The binder covered a largely helical surface of its target, a thioredoxin-like fold protein from Negativicutes. Small and nonpolar residues formed the core of this surface, with acidic side chains along one helix, a histidine and further charged residues along another, and adjoining loops at the margins. The starting design, a 76-residue minibinder, met it mainly through its first and third helices.

Target sequence: MKPLTLEICEGTSCHLLGSQDLLEAVAALPPDQRERIELREVSCLKSCHQGPSVRINGTVLPDMTPGRLVAVIHDYLSER

Starting binder sequence: PSKREEMIELFDESVMILKLLAKSGLSKKEIKKIIDRIYKILEKMMEELEDEFDKHMAETQFNFIKMKAKKVLENN

This is the structural model for those sequences.
């Protein structure tokens, strides 16, 4: 089992850009994937210029959408 | 653009459409018609996938779309 720490920005700017959709997408993951994710909500990742940002095991990814986030999680957990 | 990227865009566009429908003022019947069309488009795209990882990812996203669509219908 490969743990994944996922930090989703919930600051005001990221909230206006749609970070709630990211949180909902994580909540909708299959249980076998969701149990491998340690989800943390953080106030600022300092990369919320054009879309909500996330940090995955220390790496900040900007301009996230639900589809992009699910794809990144899927790749990480499957090691593609 | 890759088939994987096209799939991601289509799912994200579906999320955007659902958010607009929630605030549209359309009747529940009109909203359901649009949602049913979205489902048909997504199902057709998913039938064209051959990679098992892409299929699994697409099914995850389709379930998310269905969950959001249910909430839109319940709230309108």
């Amino acid at each position: 089992m490969k743990p994944l720490t996922l930090e989703i920005c919930e600051g005001t700017s990221c909230h206006l850009l749609g970070s709630q959709d990211l949180l909902e997408a994580v909540a909708a993951l299959p249980p076998d994937q969701r149990e491998r994710i340690e989800l943390r909500e953080v106030s600022c990742l300092k990369s919320c210029h054009q879309g909500p940002s996330v940090r995955i095991n220390g790496t900040v990814l900007p301009d996230m959408t639900p589809g992009r986030l699910v794809a990144v999680i899927h790749d990480y957990l499957s090691e593609r | 653009p890759s088939k994987r990227e096209e799939m991601i865009e289509l799912f994200d566009e579906s999320v955007m459409i659902l958010k607009l429908l929630a605030k549209s003022g359309l009747s529940k019947k009109e909203i359901k018609k649009i949602i049913d069309r979205i489902y048909k488009i997504l199902e057709k795209m998913m039938e064209e996938l051959e990679d098992e990882f892409d299929k699994h990812m697409a099914e995850t996203q389709f379930n998310f779309i269905k969950m959001k669509a249910k909430k839109v219908l319940e709230n309108n």

All structures and binding changes were computed rather than measured, and reflect a model's assessment of each variant's interface. Substitutions were made in the binder, each time on the best design so far.

## Variant 1

F64→M replaced a ring on binder helix 3 that lay against target E24, A25, A28 and P66. The variant was dropped, as it was predicted to bind the target far worse. No reliable complex emerged, but a flexible methionine may have covered this patch less well than a broad, rigid ring.

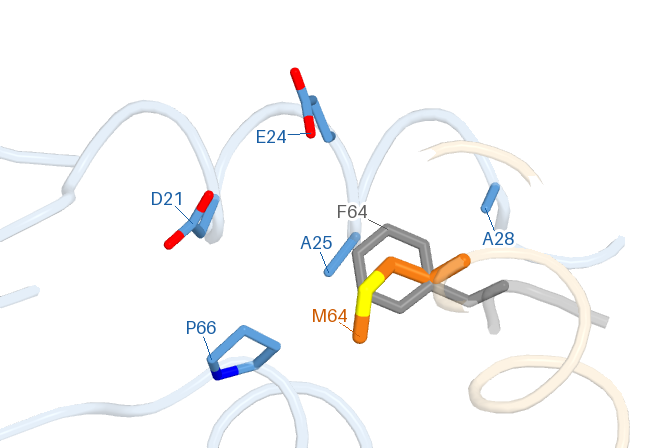
F64→M beside target E24, A25, A28 and P66, with the old side chain in gray, the new one in orange and target residues in blue. Here and below, any dashes link polar atoms that lie close in one sampled model; the text goes by what most predictions agree on, which may be fewer bonds.

## Variant 2

K19→N + F64→I + K68→N changed the same ring and two binder lysines: K19, salt-bridged to target D21, and K68, bridged to D21 and E24. In summary, the prediction was a large setback. The binder could not be placed with confidence, and lost charge pairing, lost aromatic packing or both could have been responsible.

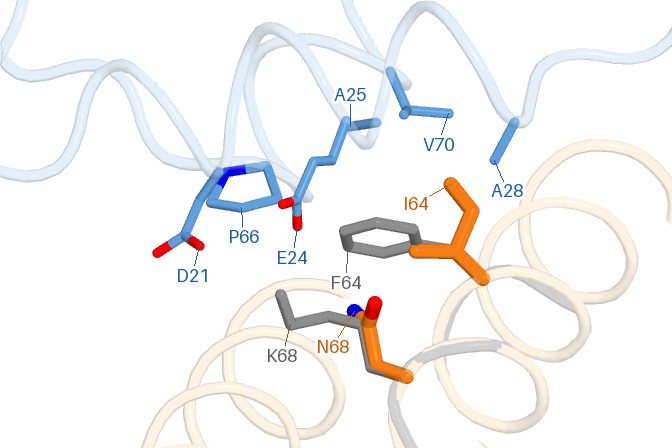
F64→I and K68→N, laid onto the earlier pose, near target D21, E24, A25 and P66.

## Variant 3

D51→S + F53→R + Q61→E altered a binder loop and helix 3. D51 had paired with target R80, F53 had contacted target H74, S78 and R80, and Q61 had rested on target V70. With these substitutions applied, predicted binding was greatly reduced. No dependable pose remained; an arginine near target R80 might have been repelled, but its effect was not isolated.

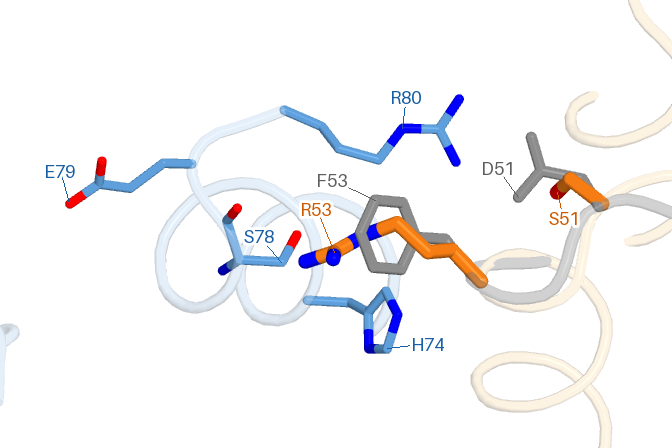
F53→R and D51→S, laid onto the earlier pose, near target H74, S78 and R80.

## Variant 4

F53→L + Q61→K exchanged the ring beside target H74, S78 and R80 for an aliphatic group, and the amide beside target V70 for a positive charge. The pair was flagged in the prediction as far looser than the best design so far. Its binding geometry was unresolved, leaving poorer packing and an unpaired charge as possible causes.

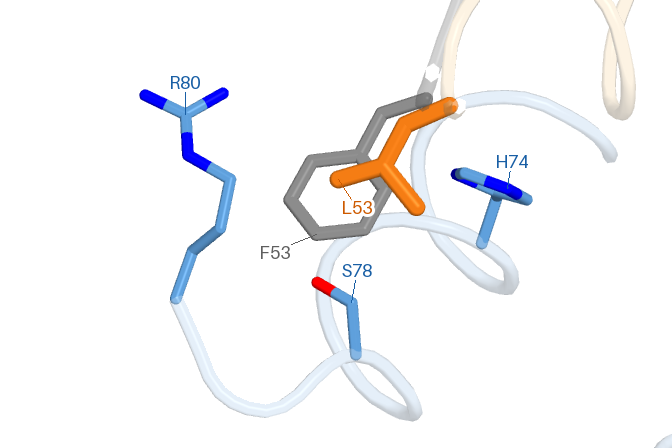
F53→L beside target H74, S78 and R80.

## Variant 5

T60→I + K68→R modified binder helix 3, where T60 had touched target L29, P30 and V70, and K68 had paired with target D21 and E24. Versus the best design so far, this variant was the stronger predicted binder, and both substitutions were carried forward.

Binder I60 packed against target P30 and V70, while binder R68 kept both salt bridges. Isoleucine plausibly suited the nonpolar surroundings better than a hydroxyl-bearing threonine, and arginine's broad charged group may have spanned two carboxylates more easily. Their contributions could not be separated.

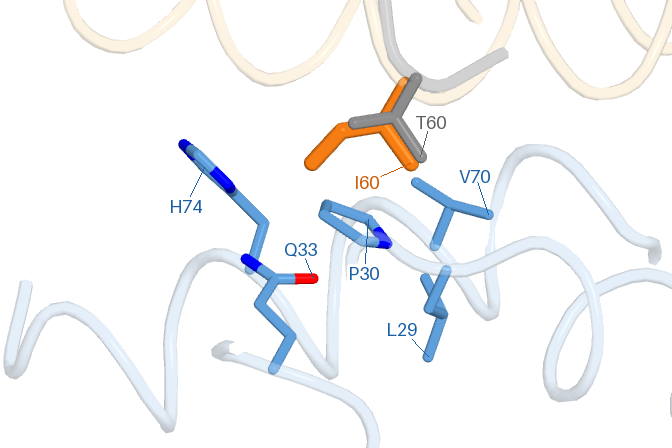
T60→I among target L29, P30 and V70.

## Variant 6

I8→L + F53→Y made two chemically conservative changes. Binder I8 had lain across target G67, R68 and A71, and F53 against target H74, D75, S78 and R80. The variant was dropped, with far worse computed binding. It yielded no trustworthy pose, so either the shifted branch of leucine or the added hydroxyl of tyrosine may have disturbed the fit.

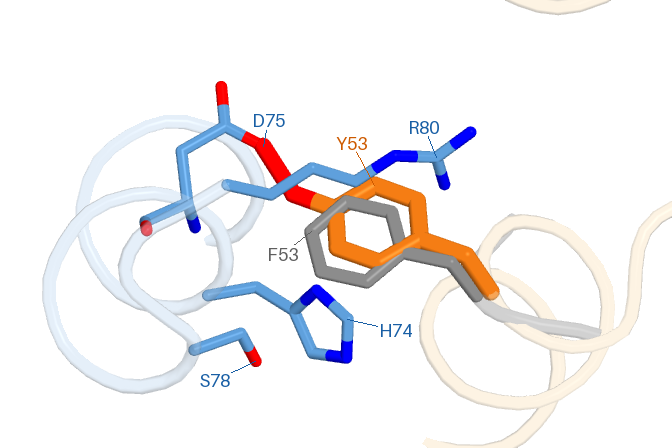
F53→Y beside target H74, D75, S78 and R80.

## Variant 7

F53→E + H56→E + Q61→E introduced three carboxylates into binder helix 3. F53 and H56 had both contacted target H74, while Q61 touched target V70 and by now hydrogen-bonded to the backbone of target G67. Overall, this was a large predicted setback. No convincing complex formed, perhaps because the added charges were costly to bury against a surface that already carried acidic residues.

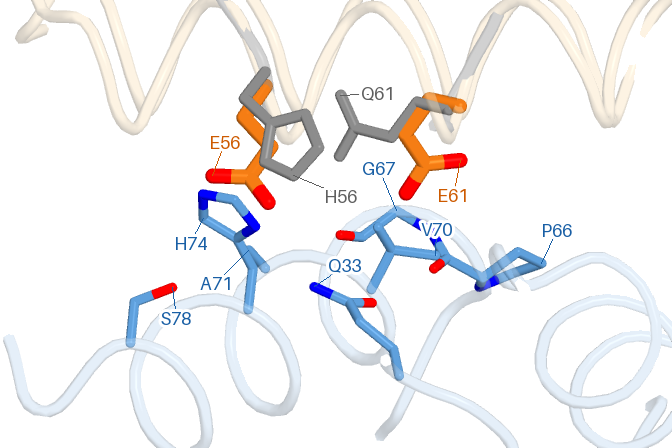
Q61→E and H56→E, laid onto the earlier pose, near target G67, V70 and H74.

## Variant 8

K19→H + F53→S + Q61→N affected three sites. Binder K19 had formed a salt bridge with target D21, F53 had covered the region around target H74 and D75, and Q61 had engaged target G67 and V70. With these changes applied, predicted binding was enhanced, and all three were retained.

H19 hydrogen-bonded to target D21, and N61 preserved both of glutamine's interactions with a shorter side chain. S53 only grazed target H74, and binder F64 lost contact with target A28. The contacts therefore did not explain the gain, which could not be assigned to any one substitution.

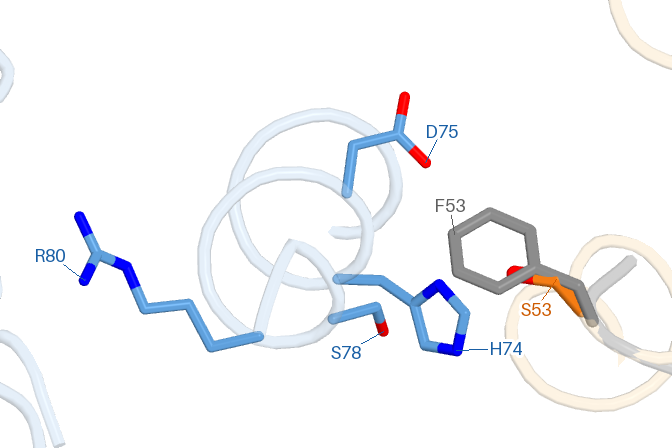
F53→S beside target H74, D75, S78 and R80.

## Variant 9

D12→A + S53→T removed a binder carboxylate that hydrogen-bonded to target T65 and the G67 backbone, and enlarged the serine that brushed target H74. The prediction flagged this variant as much looser than the best design so far. Its placement was uncertain. Alanine could not supply those hydrogen bonds, a plausible cause, although threonine may also have contributed.

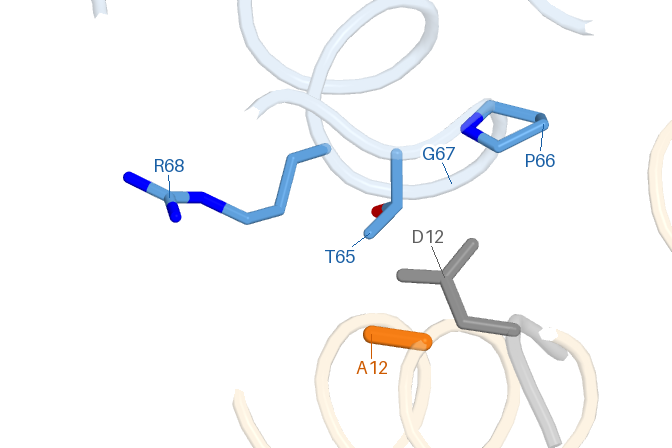
D12→A beside target T65, P66 and G67.

## Variant 10

D12→K + F64→M reversed the charge facing target T65 and G67 and replaced the ring on target E24, A25 and P66. Versus the best design so far, it was predicted to be the weaker binder by a wide margin. No reliable pose was obtained. Lysine cannot accept hydrogen bonds as aspartate does, but F64→M had already fared badly alone, so the cost of K12 remained unknown.

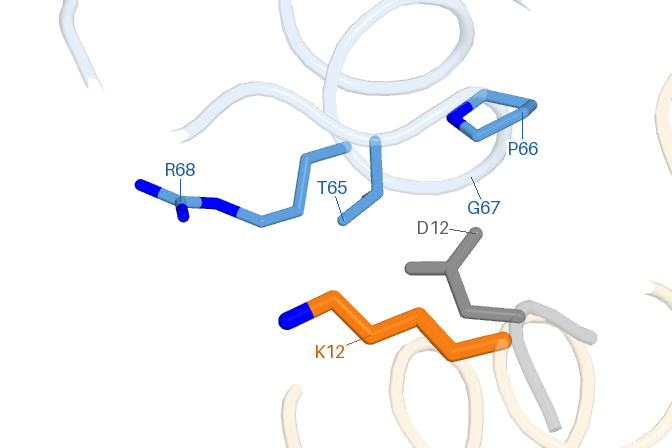
D12→K, laid onto the earlier pose, near target T65, P66 and G67.

## Variant 11

N61→E alone replaced the binder amide that bonded to the backbone of target G67 and touched V70. The variant was rejected, since it was expected to bind far worse. The modelled binder found no secure position. Glutamate probably brought a poorly compensated charge to a site suited to a neutral amide.

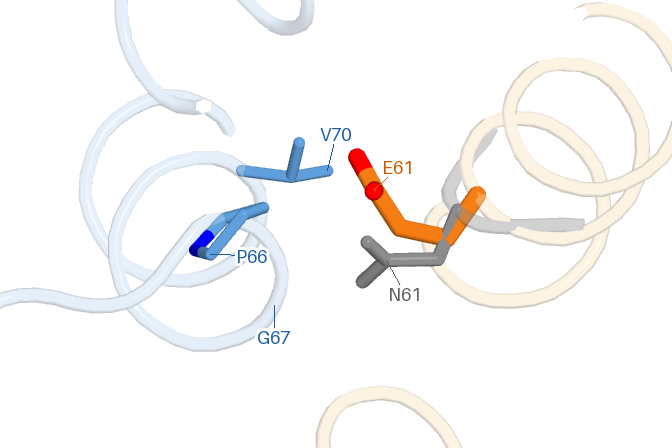
N61→E, laid onto the earlier pose, near target P66, G67 and V70.

## Variant 12

N61→E + F64→I combined that change beside target G67 and V70 with removal of the ring on target E24, A25 and P66. The computed result amounted to a major setback.

E61 lay against target G67 and V70 without the backbone hydrogen bond, and I64 reached only A25. Binder H56 lost its packing on target H74, although binder R68 gained packing on target D21. Isoleucine appeared too small for the patch, but N61→E had been heavily penalized even without it.

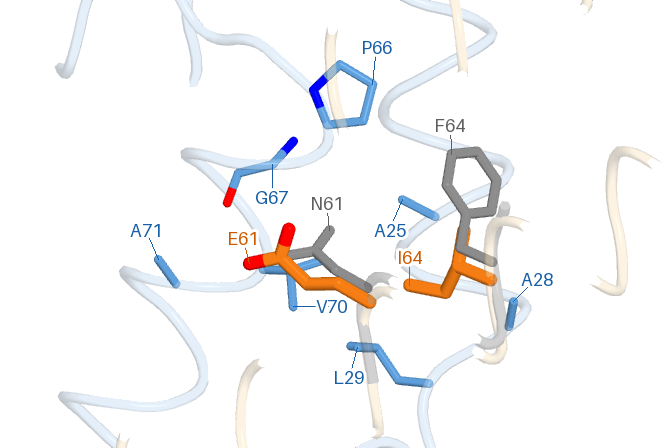
F64→I and N61→E among target A25, P66, G67 and V70.

## Variant 13

S53→Y put an aromatic ring where the binder's serine had scarcely reached target H74. With this substitution applied, modelled binding was sharply reduced.

Y53 packed against target H74, D75 and S78 and hydrogen-bonded to both the side chain and backbone of D75. However, binder N61 lost its bond to target G67. The bulky ring may have shifted helix 3, gaining local contacts at the expense of a more central one.

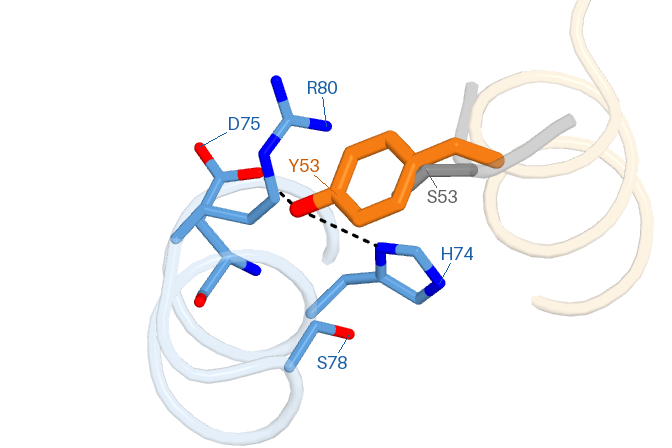
S53→Y beside target H74, D75 and S78.

## Variant 14

D51→S changed a binder loop residue that had initially paired with target R80 but no longer made any persistent contact. It was flagged as a tighter predicted binder than the best design so far and was kept. S51 made no lasting target contact either, so the interface offered no direct explanation. An effect on loop conformation or overall charge was possible.

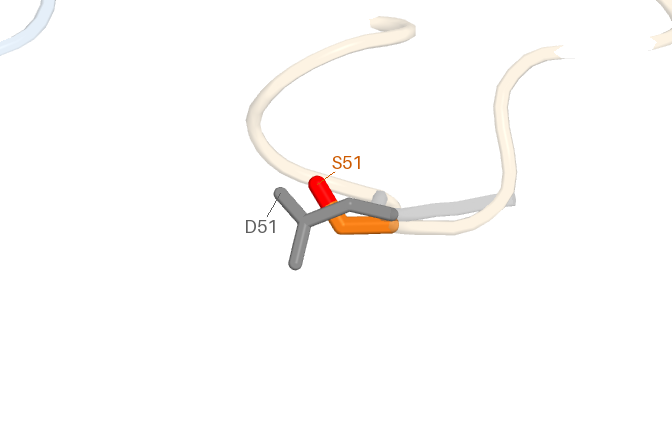
D51→S, with no target residue near enough to be drawn.

## Variant 15

N61→R placed a long, positive side chain where the binder's asparagine had met target V70 and the G67 backbone. Compared with the best design so far, this was predicted to be a much weaker binder. No well-defined complex resulted, and arginine was probably too large or too highly charged for the site.

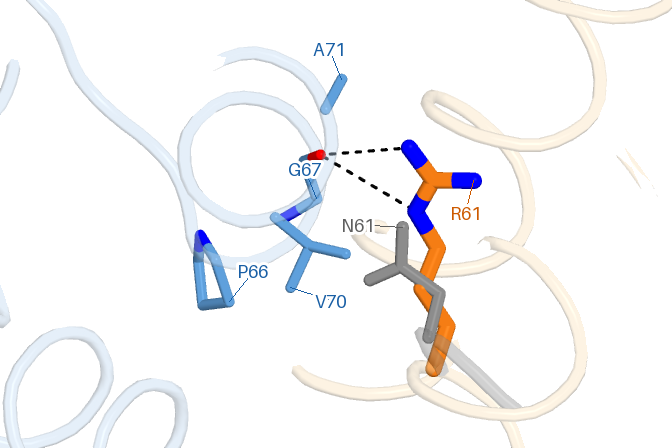
N61→R beside target G67, V70 and A71.

## Variant 16

R4→K + N61→L + R68→N altered three polar contacts. Binder R4 had paired with target D75, N61 had bonded to target G67, and binder R68 had bridged target D21 and E24. The variant was dropped, being predicted to bind worse.

K4 kept its salt bridge, and binder H19 gained packing on target D21. L61 touched target G67 and V70 without the hydrogen bond, while N68 lost both salt bridges and only skimmed target E24. Either loss could have accounted for the decline.

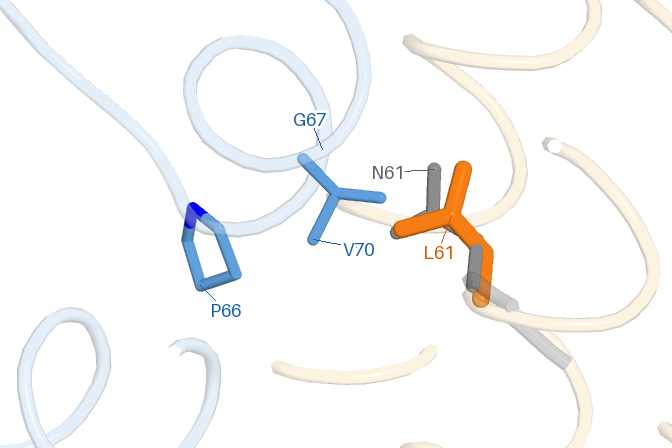
N61→L beside target P66, G67 and V70.

## The resulting interface

The best design overall was variant 14, which carried K19→H + D51→S + F53→S + T60→I + Q61→N + K68→R. It was predicted to bind far better than the starting design, with a confidently modelled interface.

Final binder sequence: PSKREEMIELFDESVMILHLLAKSGLSKKEIKKIIDRIYKILEKMMEELESESDKHMAEINFNFIKMRAKKVLENN

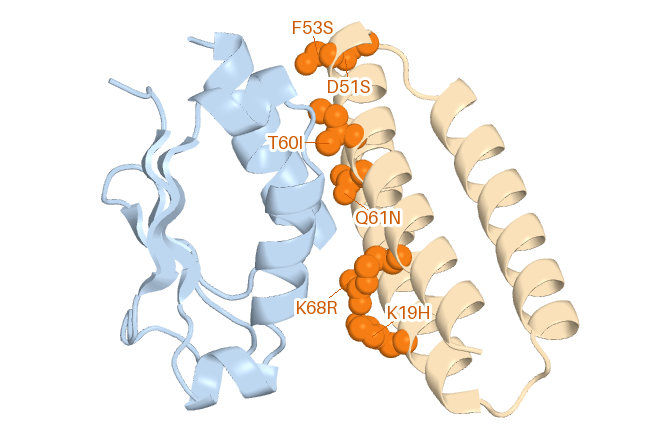
The final complex, with the target in pale blue, the binder in pale orange and side chains that differ from the start as orange spheres.

The predictions favored a nonpolar face on binder helix 3: F64 over target E24, A25, A28 and P66, I60 against P30 and V70, M57 against A71 and H74, and M67 on A28. Binder I8 extended this packing from helix 1. Every variant lacking the ring at position 64 fared much worse, although only methionine was tested alone.

Around this face, the favored design matched the target's polar groups. It used a neutral amide at binder position 61 for the G67 backbone, an aspartate at 12 for T65 and G67, and histidines at 19 and 56 for D21 and H74, respectively. Positive side chains met the target's acids, position 4 pairing with D75 and position 68 with D21 and E24.

The predictions argued against either charge at binder position 61 and, less directly, against removing D12 or the positive charge at 68. At the periphery, they preferred serine to aspartate at binder position 51 and to tyrosine at 53, where extra contacts came with the loss of the hydrogen bond from N61 to the target backbone.